# Reading a nanobody interface with a DUF3846 protein

The target is a DUF3846 domain-containing protein from Microbacterium sorbitolivorans, possibly a single domain of it. Its site combines a helical surface with neighboring loops and strands.

Target sequence: MIRGIVIPTAMEVPPRRFDASQPDAVRQAVGGLMEAIDLPKLGITMYVNESGFVERLPLNRRATWLLWQQVPSAWDRTYLVGDVALVGLTDDEGEDTSLPLVFEELVLGTHLLRVESRYEDNLSWWWNDETYDNYWEALRQAITKQALSPERCETRVAAAPTEATSPN

Starting nanobody (VHH): EVQLVESGGGLVQPGGSLRLSCTTSTSLSSFTTLGWYRQAPGKQRELVASIPPLLDILYADSMKGRFTISRDNARNTVFLEMNNLTTEDTAVYYCNARRLVSSFGVEDYWGQGTQVTVSS

Co-folded model of the target and the binder:
Amino acid sequence: MIRGIVIPTAMEVPPRRFDASQPDAVRQAVGGLMEAIDLPKLGITMYVNESGFVERLPLNRRATWLLWQQVPSAWDRTYLVGDVALVGLTDDEGEDTSLPLVFEELVLGTHLLRVESRYEDNLSWWWNDETYDNYWEALRQAITKQALSPERCETRVAAAPTEATSPN
Amino acid sequence: EVQLVESGGGLVQPGGSLRLSCTTSTSLSSFTTLGWYRQAPGKQRELVASIPPLLDILYADSMKGRFTISRDNARNTVFLEMNNLTTEDTAVYYCNARRLVSSFGVEDYWGQGTQVTVSS
Repeated sequence: MIRGIVIPTAMEVPPRRFDASQPDAVRQAVGGLMEAIDLPKLGITMYVNESGFVERLPLNRRATWLLWQQVPSAWDRTYLVGDVALVGLTDDEGEDTSLPLVFEELVLGTHLLRVESRYEDNLSWWWNDETYDNYWEALRQAITKQALSPERCETRVAAAPTEATSPN
Repeated sequence: EVQLVESGGGLVQPGGSLRLSCTTSTSLSSFTTLGWYRQAPGKQRELVASIPPLLDILYADSMKGRFTISRDNARNTVFLEMNNLTTEDTAVYYCNARRLVSSFGVEDYWGQGTQVTVSS
């Protein structure tokens, strides 16, 4: 069993788990031949329909937000369309792996979440007191912060809570 | 061909208000992003406000609460309402629109700009 999730284009439809080890599972999830986009800081690969723009598939807001957070040069330049399948990075033999448990728990779990940020010269993560109970809302706020920052700003979504107060 | 024409600039006293307009030659729905930028003499062009396709309206921090971006789709017009102006708001204001042309490509369109001068 290879644990993955599908992010549908419709925002009211929650991401769903799927087993990426089943025959043609990823191809069926994305609806055709697929293109892989690695997001190594998250430890995941996104699969998208390689013909999705030509087929006029709808924009995938949540998957596009992930892309923009992880690949800032894609901000408002690259948009993902169609349903998107997430799995772990491929191993040394080119096989798909399961989603990292930390990522899966952030997306599908019930934790309070926070947005952490750092600027390119700083090794320390900073956050304020704002928390979110939805991964995609936290991610949307993270991208907004990256888009408005005058300096290169890296963000991540993390579990809030049992951690101490903001380090500022 | 896409054309953007700004209007509504001028001379205004500190504390005053202006409303900028940007009329586009094509439907506003054909663009993914609509926005206003400004450039003061000797400075780089900077974001003022943006209506992005996948996020809430963005305002640069110094404009929050004073400036409002809006759109009228029926008239193909984007507006910038500017209130409580200061001399630091003196700049050429540019309308911007972006259109998605492929999954990996956008086209940017710019107007010629309209001058806003805030002076006693």

All structures and outcomes here come from calculation, so changes in binding are predictions, not measurements. Numbering is sequential along each chain rather than by an antibody scheme.

The nanobody's CDR2 meets the target's helices around Arg61, Trp65 and Arg140, while CDR3 follows the target loop from Asp76 to Tyr79. Each round modifies the baseline, the best design so far. Substituted residues always belong to the nanobody, and the partners they contact belong to the target.

## The CDR3 tip and its neighboring loops

Problem 1. In CDR3, Ser103 makes a backbone hydrogen bond with the target's Tyr79, and Phe104 rests on Thr78. What does Ser103Met/Phe104Trp do?

Solution. The pair ranks better and becomes the baseline. Met103 keeps the backbone bond and reaches Val48 and Leu80, while Trp104 retains Thr78 and adds packing and a hydrogen bond with Glu35. Larger side chains probably cover more surface, though neither can be credited alone.

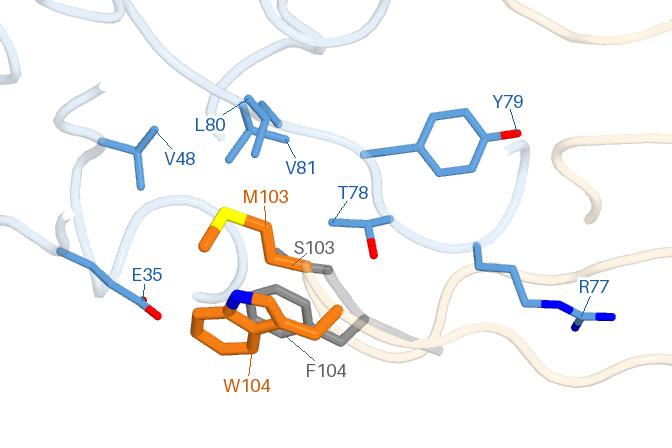
Ser103Met/Phe104Trp near Glu35, Val48, Thr78, Tyr79 and Leu80, with old side chains gray, new ones orange and target residues blue. Throughout, dashed lines are the polar contacts of just the one model drawn; the discussion ignores those that don't recur across predictions.

Problem 2. Ser102 in CDR3 grazes the target's Phe53, and Trp104 contacts Glu35 and Thr78. How does Ser102Leu/Trp104Tyr fare?

Solution. It is a far poorer predicted binder. No reliable pose emerges, so contacts cannot explain the loss.

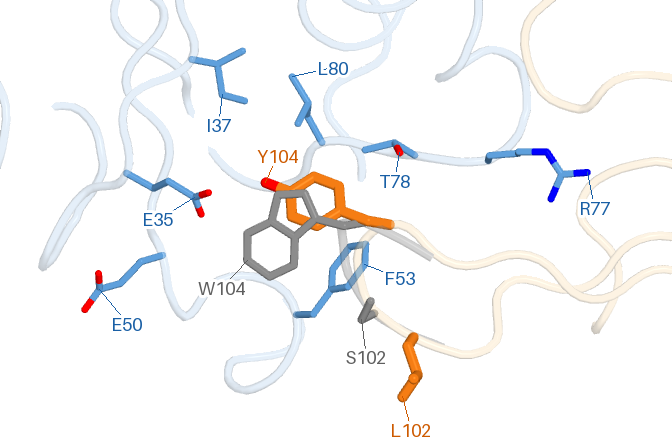
Ser102Leu/Trp104Tyr near target Glu35, Phe53 and Thr78.

Problem 3. Leu54 in CDR2 packs against Arg61, Thr64, Trp68 and Tyr79, with backbone hydrogen bonds to Arg61 and Trp65. Ser102 skims Phe53. What follows from Leu54Met/Ser102Trp?

Solution. The calculation strongly disfavors it. Trp102 packs on Phe53, but Met54 touches only Arg61 and Trp65, without the backbone bonds, and neighboring Leu55 loses Ile143. A loosened CDR2 may outweigh the gain.

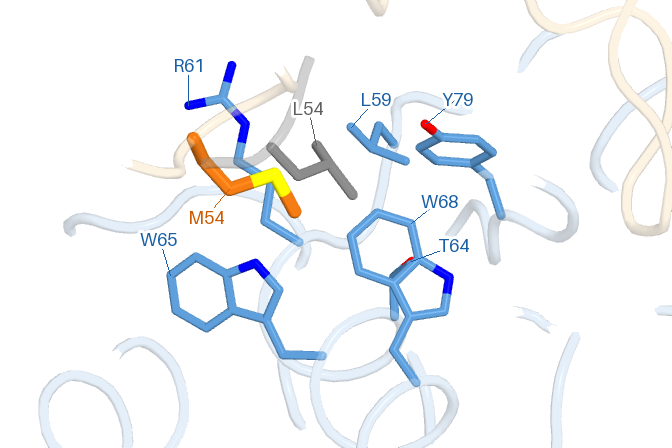
Leu54Met among target Arg61, Thr64, Trp65, Trp68 and Tyr79.

Problem 4. Leu55 in CDR2 lies against Trp65, Trp75 and Ile143, while Met103 contacts Val48, Tyr79 and Leu80. How does Leu55Asp/Met103His rank?

Solution. It ranks far worse. Asp55 forms a salt bridge with Arg61 and His103 hydrogen-bonds to Glu35 and the Glu50 backbone, but of the former partners only Trp65 remains. Leu54 also loses contacts. The polar bonds apparently cannot replace the nonpolar packing.

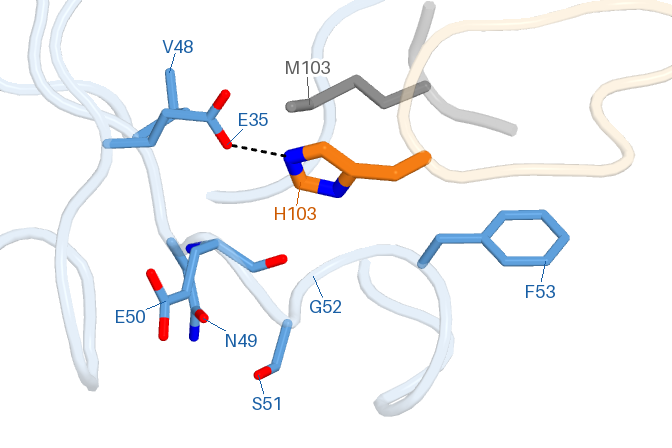
Met103His near target Glu35, Val48 and Glu50.

Problem 5. Thr33 in CDR1 hydrogen-bonds to Asp76 and Tyr79, and Trp104 covers Glu35 and Thr78. What is the effect of Thr33His/Trp104Ser?

Solution. The pair underperforms badly in silico. His33 bonds only to Asp76, Ser104 scarcely reaches the target, and Met103 leaves Val48 and Leu80. Removing the large ring plausibly unsettles the CDR3 tip, although His33 may contribute.

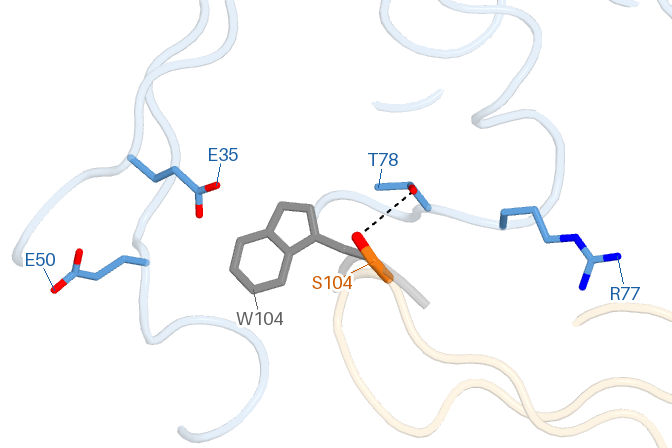
Trp104Ser near target Glu35, Arg77 and Thr78.

## CDR2 and the helical surface

Problem 6. The nanobody's Pro53, in CDR2, packs against Tyr79. What happens with Pro53Ser?

Solution. It is a better predicted binder and is carried forward. Ser53 only brushes Arg61 and Tyr79, and Met103 loses Val48, so contacts do not explain the gain. Removing proline's backbone constraint might let the loop settle more comfortably.

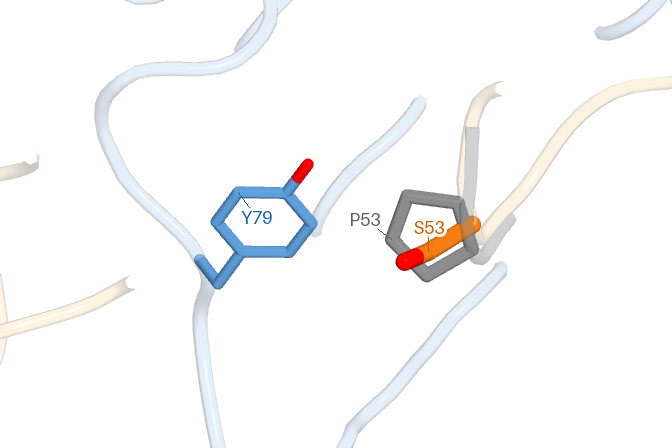
Pro53Ser beside target Tyr79.

Problem 7. Leu54 sits among Arg61, Thr64, Trp68 and Tyr79, while the nanobody's Tyr59 in CDR2 hardly touches Leu148. How does Leu54Asp/Tyr59Met compare?

Solution. It is computed to be highly unfavorable, with no dependable pose. Burying a charge beside aromatic rings could be costly, but the substitutions are not separated.

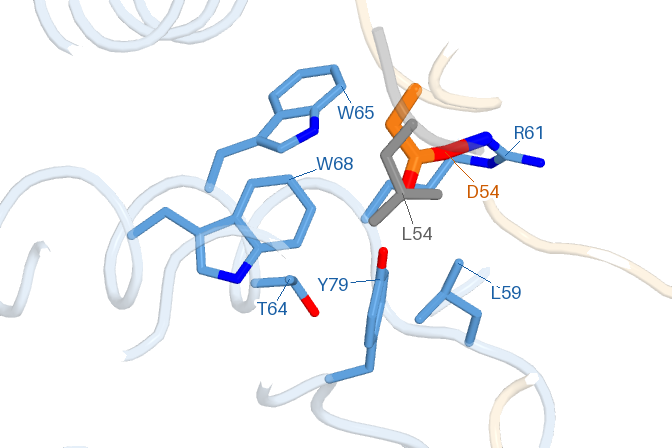
Leu54Asp among target Arg61, Thr64, Trp68 and Tyr79.

Problem 8. Leu55 packs on Trp65, Trp75 and Ile143, and Ser102 lies at the edge of Phe53. What does Leu55Arg/Ser102Arg give?

Solution. The design ranks much worse, and its placement is uncertain. Arg55 would bring charge into a nonpolar patch near the target's Arg140, a possible cause, though Arg102 may share responsibility.

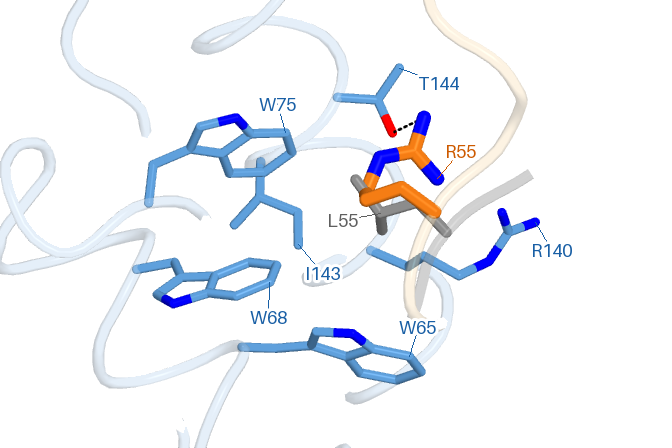
Leu55Arg near target Trp65, Trp75, Arg140 and Ile143.

Problem 9. Leu58 in CDR2 contacts Trp75 and Leu148, while Gly105 in CDR3 grazes Arg77. How does Leu58Trp/Gly105Asp perform?

Solution. It underperforms in silico. Trp58 keeps Leu148 but loses Trp75, Asp105 forms no salt bridge with Arg77, and Thr33 stops packing on Asp76. The bulkier ring may fit less well than leucine.

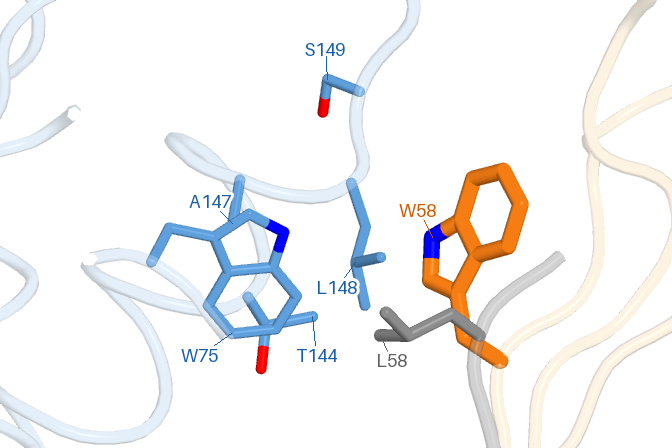
Leu58Trp near target Trp75 and Leu148.

Problem 10. Leu54 touches both aromatic residues and the positively charged Arg61. What does Leu54Glu do on its own?

Solution. It is strongly disfavored by the calculation. Glu54 gains a salt bridge with Arg61, packs on the target's Leu59 and retains Trp68, but loses Thr64, Tyr79 and the backbone bond to Arg61. This isolated change suggests that nonpolar fit matters more here than charge pairing.

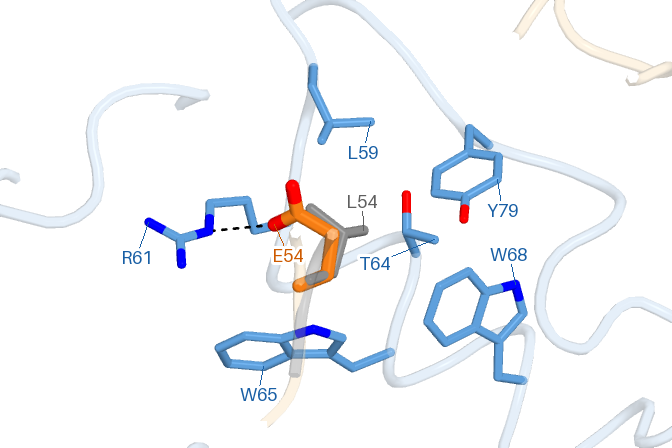
Leu54Glu among target Leu59, Arg61, Thr64, Trp68 and Tyr79.

## CDR3 along the target's loops

Problem 11. Arg98 in CDR3 forms a salt bridge with Asp76 but lies near the like-charged Arg77. Ser102 has little contact with Phe53. What comes of Arg98Asp/Ser102Leu?

Solution. The result is a much poorer predicted binder without a trustworthy pose. Asp98 would likely repel Asp76. However, Leu102 also appears in the pair from round 2, so the charge reversal cannot take all the blame.

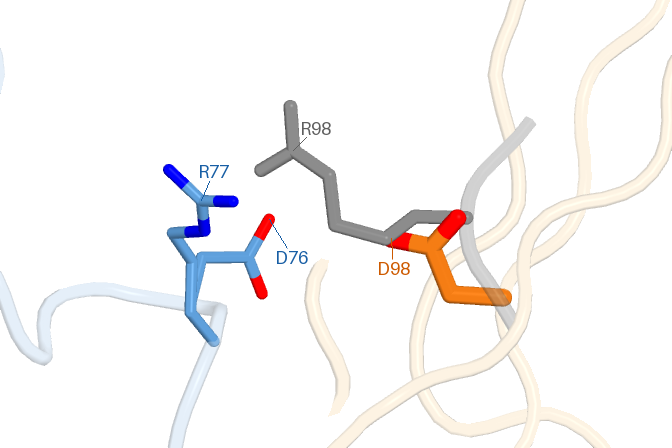
Arg98Asp near target Asp76 and Arg77.

Problem 12. Ser102 only skims the target's Phe53. How does Ser102Lys fare alone?

Solution. It ranks about the same, and the baseline keeps serine. Lys102 packs on Phe53, apparently to little benefit. Neither length nor positive charge is necessarily harmful at this position.

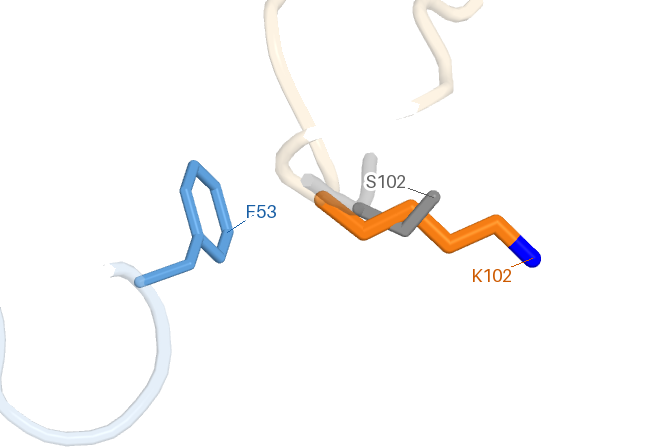
Ser102Lys beside target Phe53.

Problem 13. In the current baseline model, Met103 rests on Phe53 and Trp104 on Thr78. What is the effect of Met103Leu/Trp104Ile?

Solution. The pair is computed to be unfavorable. Both replacements keep those partners, leaving no obvious explanation in the contacts. Their shorter reach may cover the surface less well.

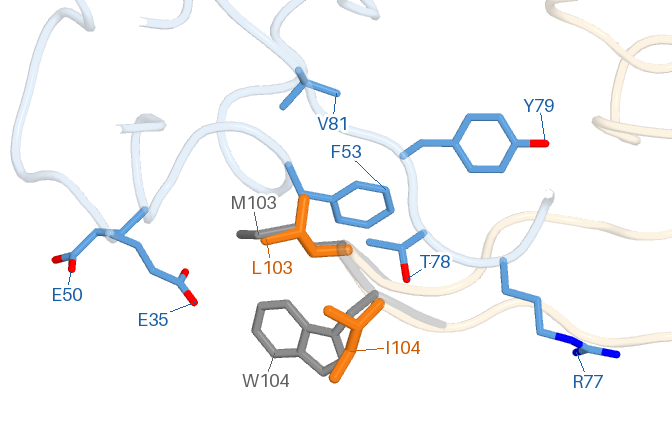
Met103Leu/Trp104Ile near target Phe53, Thr78 and Tyr79.

Problem 14. Val106 in CDR3 packs against Arg77. What does Val106Thr change?

Solution. Predicted binding is essentially unchanged, so valine stays. The similarly shaped threonine preserves the packing and adds a hydrogen bond to Arg77, which may merely offset lost bonds to water.

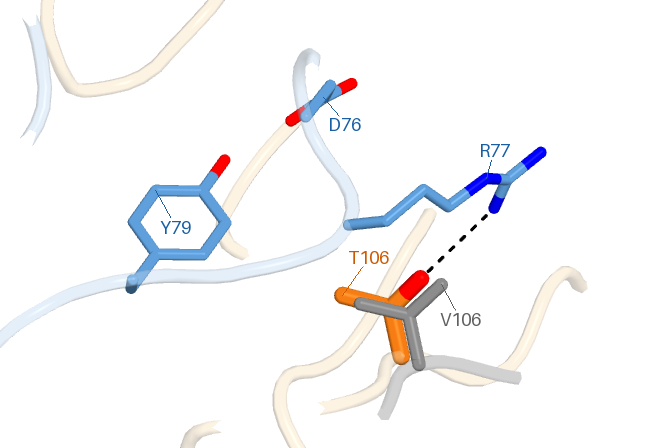
Val106Thr near target Asp76, Arg77 and Tyr79.

## Both sides of the target's Tyr79

Problem 15. Leu54 nestles against Arg61, Thr64, Trp68 and Tyr79, while Met103 touches Phe53. Where does Leu54Lys/Met103Leu rank?

Solution. It ranks far worse and yields no convincing pose. Lysine beside the target's Arg61 is a plausible liability, but Leu103, also present in round 13, may add to the loss.

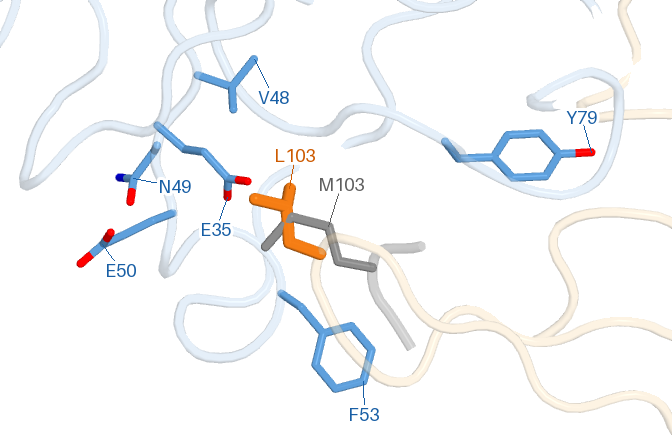
Met103Leu near target Val48, Phe53 and Tyr79.

Problem 16. Leu54 makes both side-chain and backbone contacts with the helical surface, whereas Tyr59 just brushes Leu148. How does Leu54Gln/Tyr59Phe perform?

Solution. It underperforms by a wide margin in silico. Gln54 retains only packing on Arg61, and Phe59 remains peripheral. New contacts from Arg98 to the Asp76 backbone and from Met103 to Val48 do not compensate. Even an uncharged polar group seems ill suited to position 54.

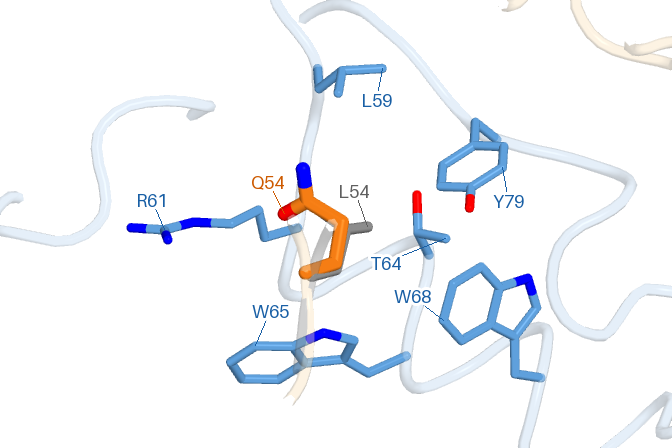
Leu54Gln among target Arg61, Thr64, Trp65, Trp68 and Tyr79.

Problem 17. Thr33 packs on and hydrogen-bonds to Asp76, while Leu100 in CDR3 touches Phe53 and Tyr79. What follows from Thr33Gly/Leu100Ala?

Solution. The calculation heavily disfavors the pair. Ala100 keeps both partners, but Gly33 makes no lasting contact and Arg98 stops packing on Asp76. Despite added packing from Leu55 and Met103, the weaker hold on Asp76 and the smaller side chain at 100 probably cost more.

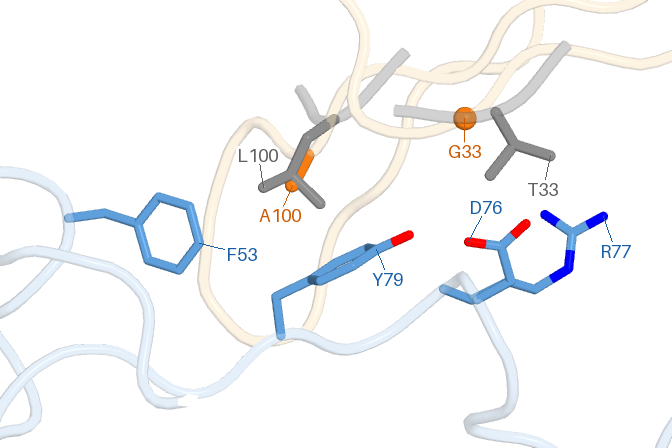
Thr33Gly/Leu100Ala near target Phe53, Asp76 and Tyr79.

Problem 18. Leu54 packs on Arg61, Thr64, Trp68 and Tyr79, and Gly105 lightly touches Arg77. What does Leu54Ile/Gly105Lys do?

Solution. It outperforms the baseline in silico and replaces it. Ile54 keeps that packing and adds Trp65, retaining the backbone bond to Trp65 but not to Arg61. Lys105 makes a backbone-to-backbone hydrogen bond with Arg77. Elsewhere, Thr33 bonds to Tyr79, Met103 reaches Val81 and Trp104 meets Leu80. Both loops may sit more snugly, though the credit cannot be divided.

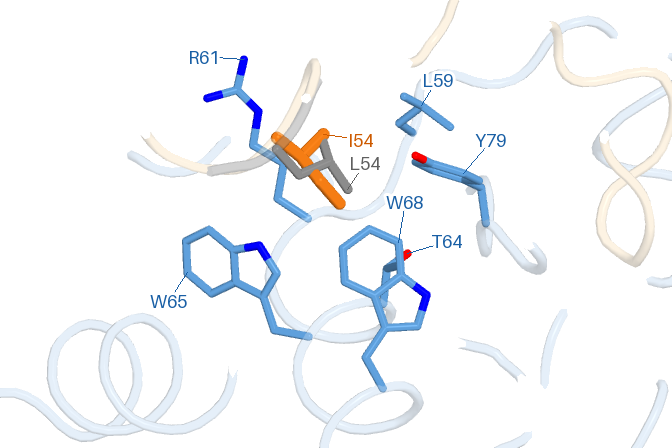
Leu54Ile among target Arg61, Thr64, Trp65, Trp68 and Tyr79.

## The whole interface

The best design carries Pro53Ser/Leu54Ile/Ser103Met/Phe104Trp/Gly105Lys. It is a far better predicted binder than the starting nanobody, and its interface is modelled with confidence.

Final sequence: EVQLVESGGGLVQPGGSLRLSCTTSTSLSSFTTLGWYRQAPGKQRELVASIPSILDILYADSMKGRFTISRDNARNTVFLEMNNLTTEDTAVYYCNARRLVSMWKVEDYWGQGTQVTVSS

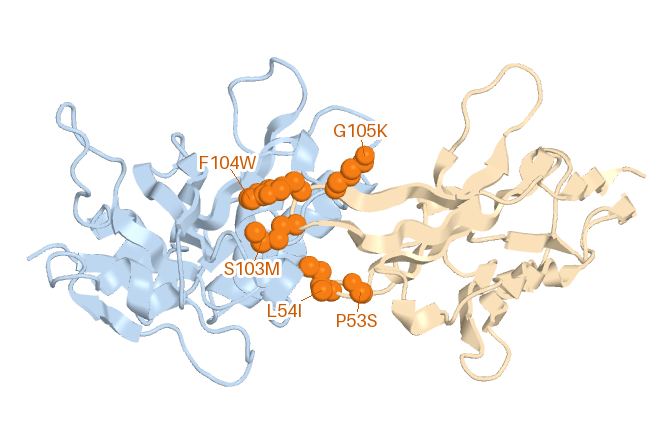
The final complex, with the target pale blue, the nanobody pale orange and side chains that differ from the start as orange spheres.

Against the target's helices, the predictions favor branched, nonpolar CDR2 side chains: isoleucine or leucine at 54 against Arg61, Thr64 and Trp68, leucine at 55 among Trp65, Trp75 and Ile143, and leucine at 58 by Trp75 and Leu148. Serine is preferred to proline at 53. The nanobody's Asp56 pairs with the target's Arg140, though it is never varied.

Along the target's loops, the favored design holds Asp76 with Thr33 and Arg98, and sets Leu100 against Phe53 and Tyr79. Long, largely nonpolar Met103 and Trp104 cover the surface around Leu80, while backbone bonds from 103 and 105 secure Tyr79 and Arg77. The nanobody's Asp108, also never varied, pairs with Arg77. Lysine at 102 and threonine at 106 are tolerated without gain.

The predictions argue against polar or charged side chains at 54 and 55, shrinking 100 or 104, replacing Thr33 and reversing the charge at 98, although most of this evidence comes from paired substitutions. Above all, they disfavor trading well-fitted nonpolar packing for a new salt bridge or hydrogen bond.